# Reading a Nanobody Interface One Trial at a Time

The target was a protein mono-ADP-ribosyltransferase PARP12-like from Schistocerca, possibly a single domain of it, and the binder was a nanobody. Residues are numbered sequentially along each chain shown, not by an antibody scheme.

Target sequence: MAVILQEHWKCSDTAMEELALRHLPPSWTDTSSNEVEVAVGDISVHMPHDLQVTSVVKVVNPYLWCCYQLKKAEYVNRYGSAKEMTLYHATSRDNMESIITNNLNWRCSERVRYGQGISFSPSTTYANFYSKYNFDYKWKNRTDMAMIVATVLVNNTAEGNNTNIVPPTGSDTTIGDHYQVYVKHCDNEFYPEYIIYYKIYIDDNF

Starting nanobody sequence: QVQLVESGGGLVQPGRSLRLSCAASGYDDIIFRAAWYRQAPGKQRELVASILIDGSTNYADSVKGRFTISRDNGKNTVYLQMNSLKPEDTAVYYCNVNFEEYWGQGTQVTVSS

Structure prediction before any mutation:
Amino acid sequence: MAVILQEHWKCSDTAMEELALRHLPPSWTDTSSNEVEVAVGDISVHMPHDLQVTSVVKVVNPYLWCCYQLKKAEYVNRYGSAKEMTLYHATSRDNMESIITNNLNWRCSERVRYGQGISFSPSTTYANFYSKYNFDYKWKNRTDMAMIVATVLVNNTAEGNNTNIVPPTGSDTTIGDHYQVYVKHCDNEFYPEYIIYYKIYIDDNF
Amino acid sequence: QVQLVESGGGLVQPGRSLRLSCAASGYDDIIFRAAWYRQAPGKQRELVASILIDGSTNYADSVKGRFTISRDNGKNTVYLQMNSLKPEDTAVYYCNVNFEEYWGQGTQVTVSS
């Protein structure tokens, strides 16, 4: 499927370009550095001093964007509206090439506390803490972290548990730890808007 | 090796206050998240409050505005200030750090006339 779609995209660029262009965010065609600088500034304010930002990258992927927009349209058809949240996901920098190309993939997830899927948090501190890489390794010296700033579809939530493979009937998202964790179980219900590359610094002198 | 010791519980009348403490001795990692849970007889353990290393807090709806979680910077001690106590707050209170799988004995809080 993806290989065939990529070939058709190249061979029929006009059709995919027309579809993508109808749904591109205005900021993708805006060459003003001021809007990008404002967005970077806003994102950087959400990172506590212990999570030292080294760079911020805006993700511009028309294929992933169109996939997200199609799912958003399905939400409008299903629910009468689509609700979006800005949520965070922390992981190793090494995963960014795959994520920029293919999106986050729940099939690689080993975390199941609130359901099997991609876990997001509205808190960058929580997302960093919740990252498997920080649990499995001494993380206070990590210099290779990435925080994904994602737009996520969240219309109806239900409390999650370690047996959820899909959300409970009528829900699209499971939650945990009193809304500090949101778990998405279906592909394309999120778009990785920005990557914040950072390192962790914790002062040991207390 | 790691020991969580909850203290500060007791028997109190409705409307009174208690302050719970939790000492995490032998814990040699950074505490990014500390939390208080409670368990009433015949019920499941439920989250009461949590605090992250950046100072942000989260509360169960049933205690919001009445309870305050705090931590001592530089120490492995977590506190829960419980004001305006109600009979439904009666439970054994447990602390937890970093979602670790070990628990202390807890501290009993009983609110009754």

Every structure and every outcome here was computed, not measured: the changes in binding reflect how a structure prediction model rated the interface of each variant.

## Trial 1: N58K/N98Y/F99Y

The first trial joined a mutation in CDR2, N58K, to two in CDR3, N98Y and F99Y. In the parent sequence, the N58 side chain hydrogen-bonded to the backbone of the target's H178 and packed against that residue. N98 lay against the target's F129, and F99 touched R113 and F129.

The predicted effect was strongly negative, and the parent sequence stayed as it was. The model could not place the variant reliably, so no new contacts can be described. One inference is that K58, long and positively charged, was a poor stand-in for a compact, neutral side chain, but the three mutations cannot be separated.

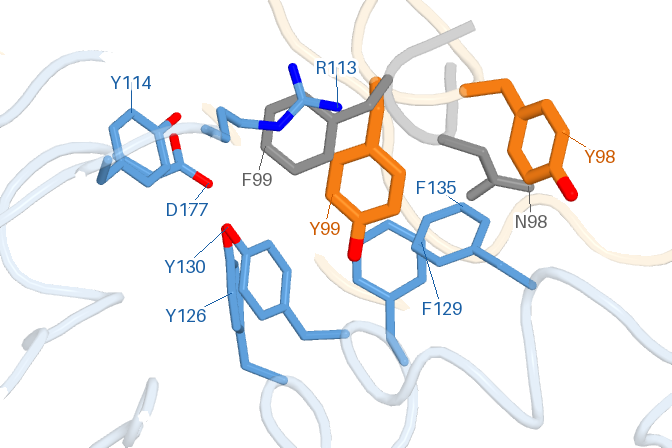
N98Y and F99Y laid onto the earlier design's pose, near the target's R113, F129 and D177, with old side chains gray, new ones orange and target residues blue. These views use one predicted model apiece and draw its polar contacts as dashes; the text counts only contacts that most of the models share.

## Trial 2: S50D/N58K/Y59A

All three mutations fell in CDR2. S50 had no steady contact with the target, N58 made its hydrogen bond to the backbone of H178, and Y59 only grazed H178.

This trio came out far behind the parent sequence in the prediction, again without a dependable pose, and was not carried forward. D50 may have brought negative charge too near the target's acidic D177. That is an inference, and K58 was present as well, so the blame cannot be assigned.

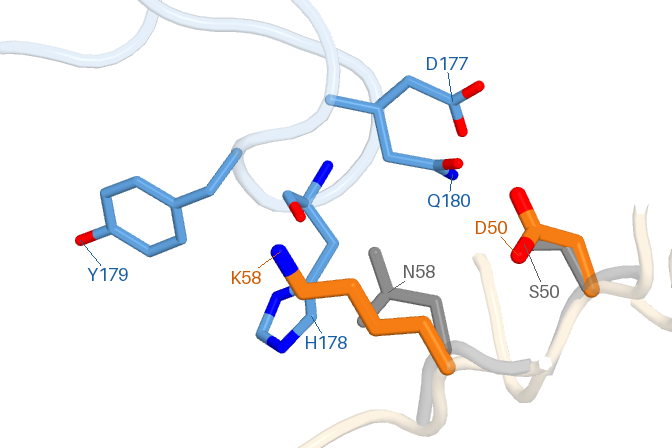
S50D and N58K laid onto the earlier design's pose, with the target's D177, H178, Y179 and Q180.

## Trial 3: R33Y/N98W/F99D

Here one CDR1 mutation met two in CDR3. R33 packed on the target's F129 and formed a salt bridge with D177, a natural match of opposite charges. N98 also packed on F129, while F99 covered F129 and R113.

The combination was predicted to impair binding severely. The parent sequence was kept, and the variant's contacts could not be read with any confidence. A likely contributor was D99, since a small acidic side chain cannot replace an aromatic ring against F129. What R33Y or N98W did alone remained unknown.

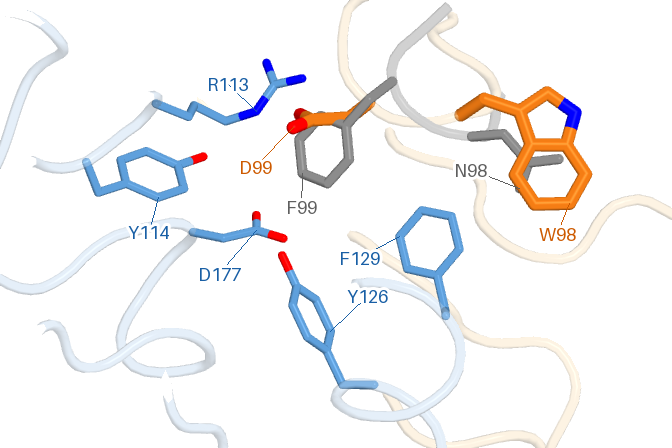
N98W and F99D laid onto the earlier design's pose, with the target's R113, Y114, Y126, F129 and D177.

## Trial 4: L52M/D54Q/N98I

Next came two CDR2 mutations and one in CDR3. L52 packed on the target's T125 and Y126, D54 hydrogen-bonded to T125 and packed on it, and N98 rested on F129.

The predicted effect was negative, though less drastic than in the trials before it, and the parent sequence held. This time the pose was readable. M52 kept its old neighbors and added F129, and Q54 preserved both contacts with T125. I98, however, sat on Y133 instead of F129. The binding pose shifted: R33 lost its packing on F129, and F99 exchanged its packing on R113 for a backbone hydrogen bond to it. E100 gained a hydrogen bond to Y114. With gains and losses so mixed, the contacts do not clearly explain the result.

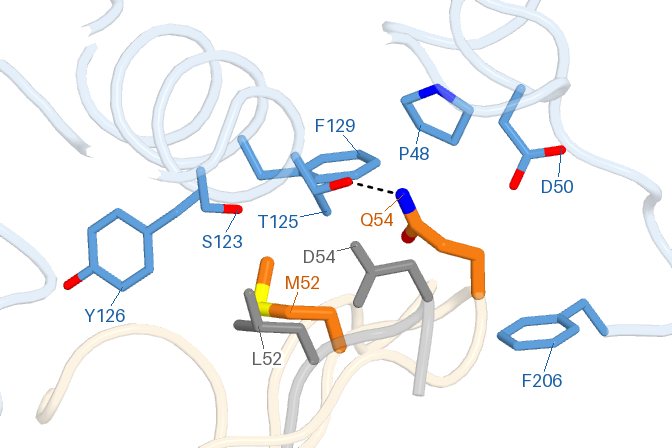
L52M and D54Q near the target's T125, Y126, F129 and F206.

## Trial 5: I30V/D54T

This pair looked mild on paper. In CDR1, I30 packed on the target's W139 and I202, and V30 would still be hydrophobic, only shorter. In CDR2, D54 held T125 by a hydrogen bond and by packing. T54 would stay polar but lose the charge.

The pair was nevertheless predicted to impair binding badly, with no trustworthy placement, so the parent sequence did not change. Both new side chains are smaller than the old ones, which may have left contacts unfilled. That is a tentative inference, and the size of the drop is not really explained.

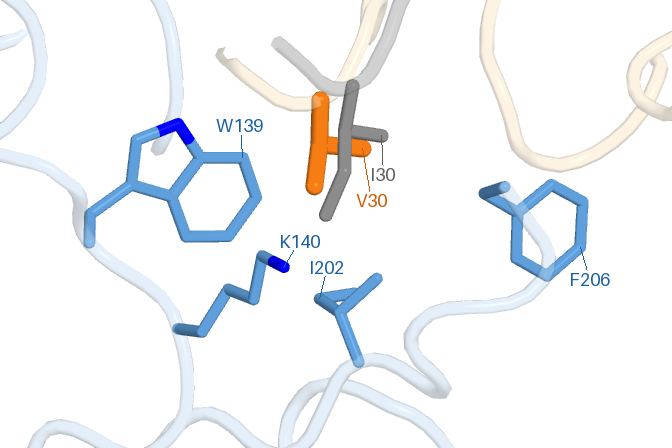
I30V near the target's W139, K140, I202 and F206.

## Trial 6: S50R/N58S

Both mutations were in CDR2. S50 still had no steady target contact, and N58 supplied the hydrogen bond to the backbone of H178. S58 would be shorter but still able to hydrogen-bond.

In the prediction this variant came out far behind, its pose unresolved, and it was dropped. R50 replaced a small, neutral residue with a large, positively charged one, and crowding is a reasonable suspicion. The trial could not show whether S58 was also at fault.

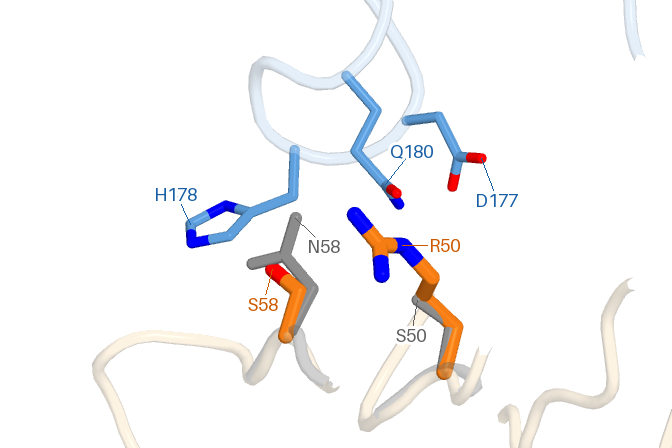
S50R and N58S laid onto the earlier design's pose, with the target's D177, H178 and Q180.

## Trial 7: F32I/R33Y

Two neighbors in CDR1 changed together. F32 packed on the target's F129 and W139. R33 packed on F129 and held D177 through a salt bridge, which a tyrosine could not keep.

The pair was predicted to improve binding, and F32I/R33Y entered the parent sequence. I32 packed on F129 and Y137, while Y33 packed on Y126 and D177 and hydrogen-bonded to D177. As the pose shifted, D29 gained a salt bridge with the target's K138, and the binder's Y37 gained hydrogen bonds to R113 and Y114. In exchange, I30 lost I202, N98 lost F129 and F99 lost R113. The likely advantage of Y33 is that it offers both an aromatic face and a polar hydroxyl, though the pair was only tested together.

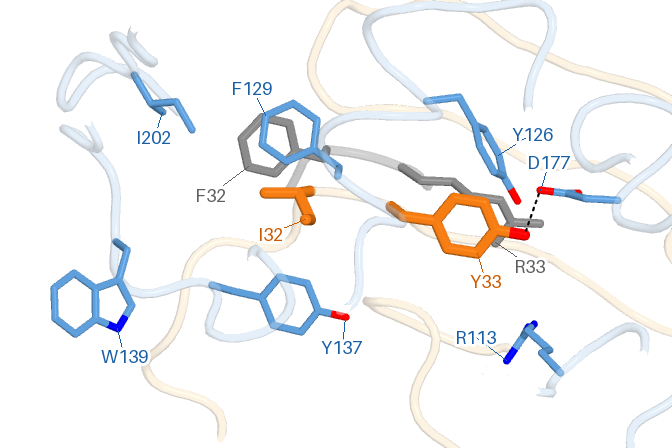
F32I and R33Y near the target's R113, Y126, F129, Y137, W139, D177 and I202.

## Trial 8: S50T/E100D

In the new pose, S50 of CDR2 hydrogen-bonded to the target's D177, and E100 of CDR3 made a backbone hydrogen bond to R113. Both mutations were conservative: T50 kept a hydroxyl, and D100 kept the negative charge on a shorter side chain.

Even so, the predicted effect was negative, and the parent sequence remained in place. D100 did form a salt bridge with R113, and N98 and E101 newly packed on F135. But T50 hardly met D177, D29 lost its salt bridge with K138, and N58 lost a hydrogen bond to the backbone of D177. A fair inference is that the new charge pairing did not make up for the polar contacts lost elsewhere.

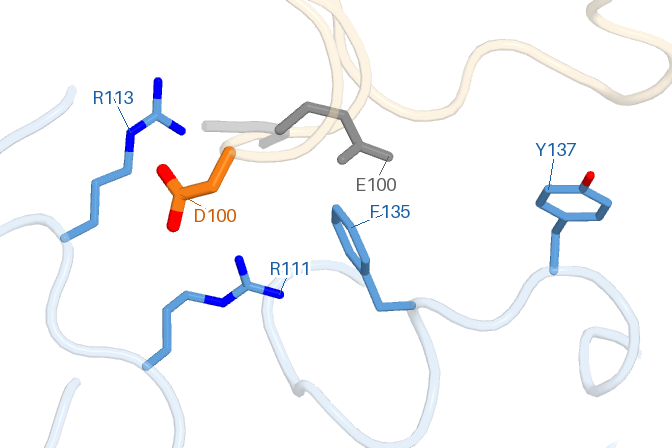
E100D near the target's R111, R113, F135 and Y137.

## Trial 9: I32G/N98S

I32, now part of the parent sequence, packed on the target's F129 and Y137. N98 of CDR3 also packed on Y137. The trial shortened both, and at position 32 it removed the side chain altogether.

The result was a heavy predicted loss with no pose to rely on, and the parent sequence stood. G32 has nothing to lay against the aromatic residues of the target, which probably mattered, although N98S may have added to the damage.

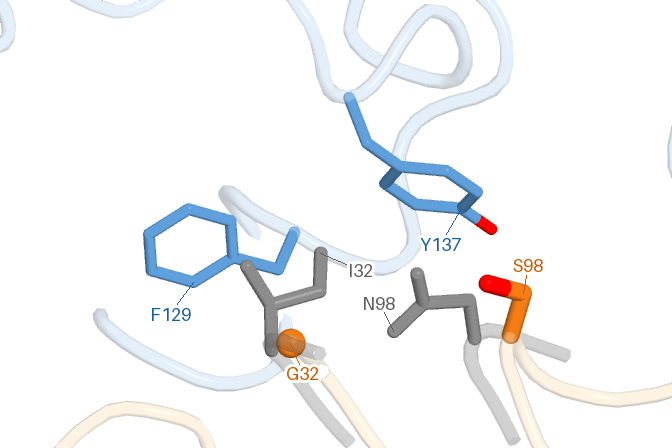
I32G and N98S laid onto the earlier design's pose, with the target's F129 and Y137.

## Trial 10: D28S/I32Y/Y59N

Two CDR1 mutations were joined by one in CDR2. D28 had no steady contact with the target, I32 packed on F129 and Y137, and Y59 made a backbone hydrogen bond to H178.

This trio came out ahead in the prediction, and all three mutations were carried forward. Y32 reached T125, N128, F129, W139 and I202, and hydrogen-bonded to N128. S28 still touched nothing steadily, and N59 made only slight contact with H178. The pose moved again: I30 regained I202, Y33 added F129, and S50 switched its hydrogen bond from D177 to Q180, while Y37 lost its bonds to R113 and Y114. The broad, partly polar ring of Y32 is the likeliest source of the gain, but no variant isolated it.

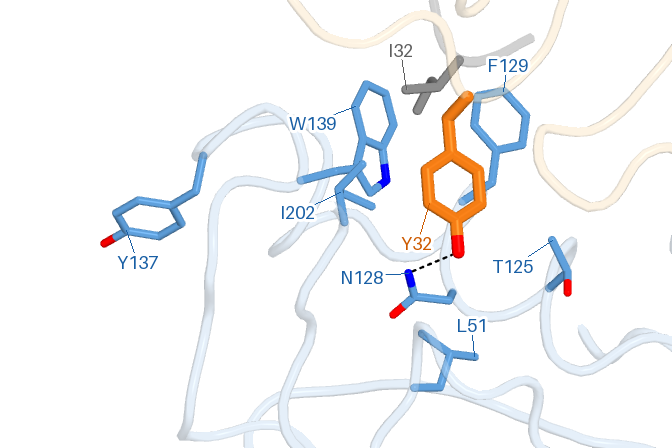
I32Y near the target's L51, T125, N128, F129, Y137, W139 and I202.

## Trial 11: Y32L/F99I

Both mutations exchanged an aromatic ring for an aliphatic side chain. Y32 had the broad set of contacts just described, including its hydrogen bond to N128. F99 of CDR3 now packed on the target's R113, F129, Y130 and F135.

The double mutation was predicted to impair binding by a wide margin. No pose could be trusted, and the parent sequence was retained. L32 cannot make the hydrogen bond, and neither replacement can offer a ring to this aromatic patch. That is a plausible reading for the pair, not for either mutation alone.

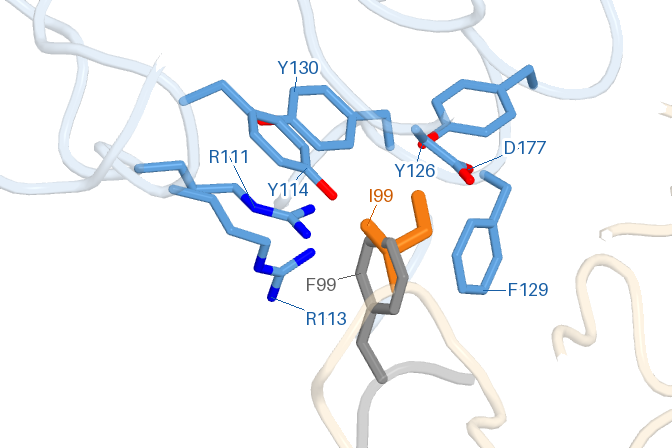
F99I near the target's R111, R113, Y114, Y126, F129, Y130 and D177.

## Trial 12: Y33E/N58D

Y33 of CDR1 packed on the target's Y126, F129 and D177 and hydrogen-bonded to D177. N58 of CDR2 hydrogen-bonded to the backbone of H178 and packed on Q180. Each was replaced by an acidic residue.

The prediction was sharply negative, the variant had no settled pose, and neither mutation was kept. The simplest inference is charge repulsion: E33 would face the negatively charged D177 where a neutral tyrosine had been.

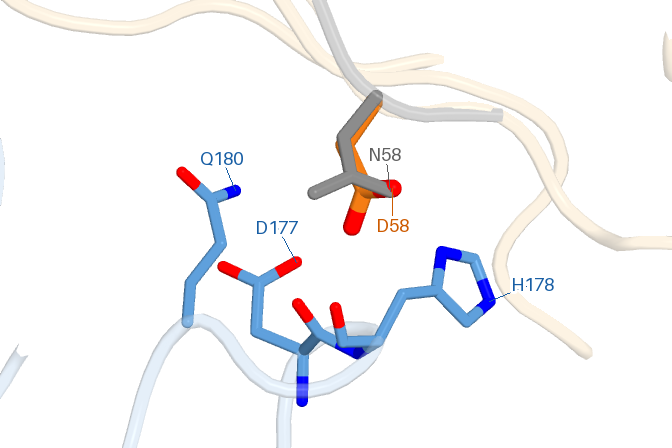
N58D laid onto the earlier design's pose, with the target's D177, H178 and Q180.

## Trial 13: S50T/N58S

Each of these CDR2 mutations had appeared before with a different partner. S50 now hydrogen-bonded to the target's Q180, and N58 held the backbone of H178 while packing on Q180.

Together they were predicted to improve binding, and both joined the parent sequence. T50 kept the hydrogen bond to Q180. S58 hydrogen-bonded to H178 and packed on it. Small, neutral, hydroxyl-bearing side chains seem to suit this polar edge of the target, though the gain belongs to the pair.

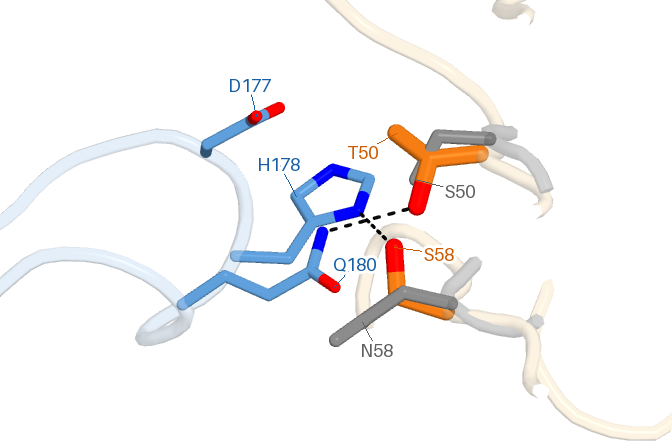
S50T and N58S near the target's D177, H178 and Q180.

## Trial 14: I53M/F99V

I53 of CDR2 packed on the target's F206, and F99 kept its place among R113, F129, Y130 and F135. Both replacements were hydrophobic.

The variant fell far behind in the prediction, without a usable pose, and the parent sequence was unchanged. V99 is smaller than phenylalanine and has no ring, so it probably left much of the aromatic patch uncovered. The part played by M53 is unknown.

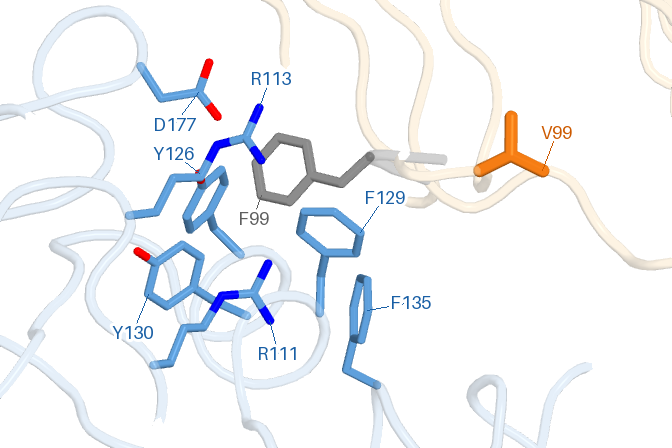
F99V laid onto the earlier design's pose, with the target's R113, F129, Y130 and F135.

## Trial 15: I30Y/Y33F

This CDR1 pair added a hydroxyl-bearing ring at one position and removed a hydroxyl at another. I30 packed on the target's I202. Y33 packed on Y126, F129 and D177, with a hydrogen bond to D177.

Binding was predicted to suffer greatly, and with no firm pose the variant was set aside. F33 keeps the ring but cannot hydrogen-bond to D177, which may be part of the reason. The bulkier Y30 could equally have contributed.

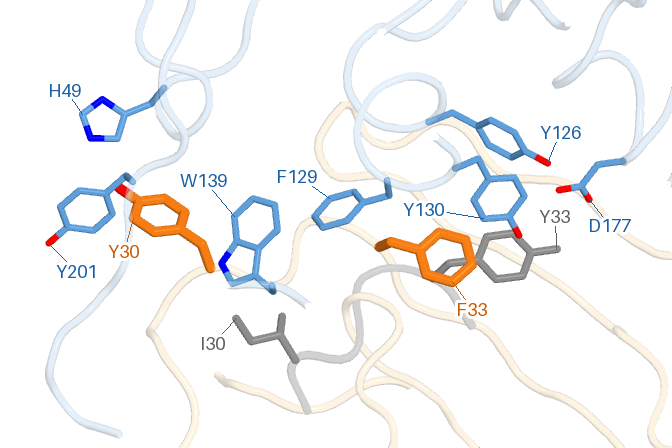
I30Y and Y33F near the target's Y126, F129, W139, D177 and Y201.

## Trial 16: Y33V/N98S/F99Y

Y33 had the same contacts as before, N98 packed on the target's W139, and F99 sat in its aromatic patch. F99Y was the subtlest of the three, adding only a hydroxyl.

The predicted effect was strongly negative. The model settled on no clear pose, and the parent sequence held. V33 gives up both the ring and the hydrogen bond to D177, a likely cost, but the other two mutations cannot be cleared.

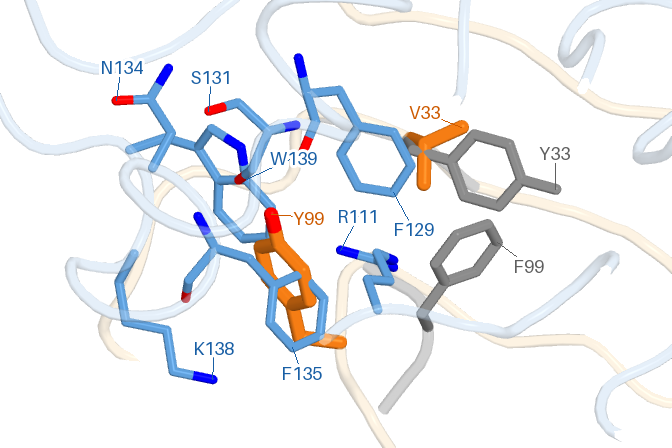
Y33V and F99Y laid onto the earlier design's pose, with the target's F129, F135, K138 and W139.

## Trial 17: T50P/F99L

T50 of CDR2 hydrogen-bonded to the target's Q180, and F99 of CDR3 packed on R113, F129, Y130 and F135.

This pair, too, came out far behind in the prediction, with its placement unresolved, and was not adopted. P50 has no hydroxyl to hold Q180, and L99 has no ring. Either loss could matter, and the trial does not rank them.

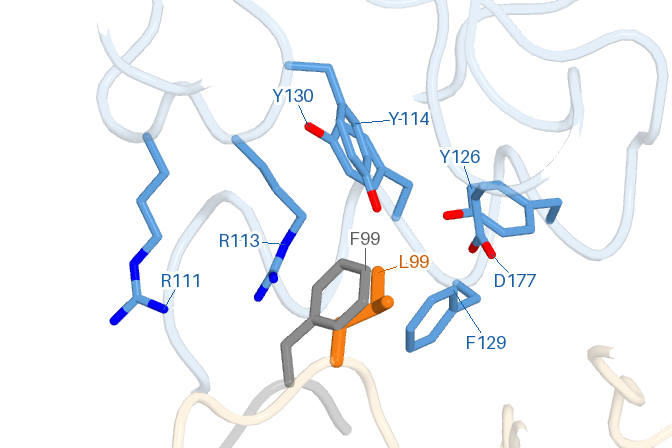
F99L near the target's R111, R113, Y114, Y126, F129, Y130 and D177.

## The final design

The best design overall was the parent sequence that emerged from trial 13. It differs from the start by D28S/F32Y/R33Y/S50T/N58S/Y59N and is predicted to bind far better, with a confidently modelled interface.

Final nanobody sequence: QVQLVESGGGLVQPGRSLRLSCAASGYSDIIYYAAWYRQAPGKQRELVATILIDGSTSNADSVKGRFTISRDNGKNTVYLQMNSLKPEDTAVYYCNVNFEEYWGQGTQVTVSS

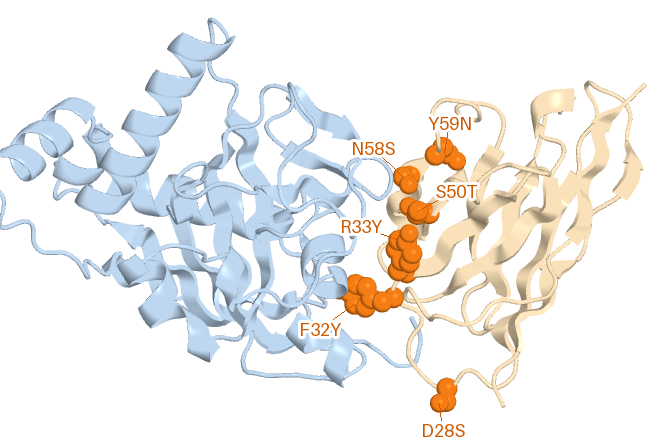
The whole final complex, with the target pale blue, the binder pale orange and the side chains that differ from the start as orange spheres.

## What this target wants from a binder

The predictions favor a binder that meets the target's aromatic patch with rings of its own. At position 99, phenylalanine covers R113, F129, Y130 and F135. Tyrosine, aspartate, isoleucine, valine and leucine all appeared there in variants that did far worse, though always with other mutations. Position 32 favors tyrosine, which spans T125, F129, W139 and I202 and hydrogen-bonds to N128. Isoleucine was workable in an earlier pose, while glycine and leucine appeared only in failing pairs.

Position 33 favors a ring with a hydroxyl, packing on Y126 and F129 and hydrogen-bonding to D177. An acidic residue there is best avoided. At position 30, isoleucine packs on I202, and neither valine nor tyrosine was tolerated in the pairs tested.

Along the polar edge at H178 and Q180, positions 50 and 58 favor small, neutral side chains that can hydrogen-bond. Threonine and serine worked together, whereas charged residues at either position appeared only in failing variants. Context matters, since T50 with D100 and S58 with R50 both lost ground.

The rest is best left alone for now: L52 on T125 and Y126, I53 on F206, D54 on T125, N98 on W139, and E100 in a salt bridge with K138. No change tried at these positions came out ahead, but none was tested alone, so the predictions favor caution there, not a firm rule.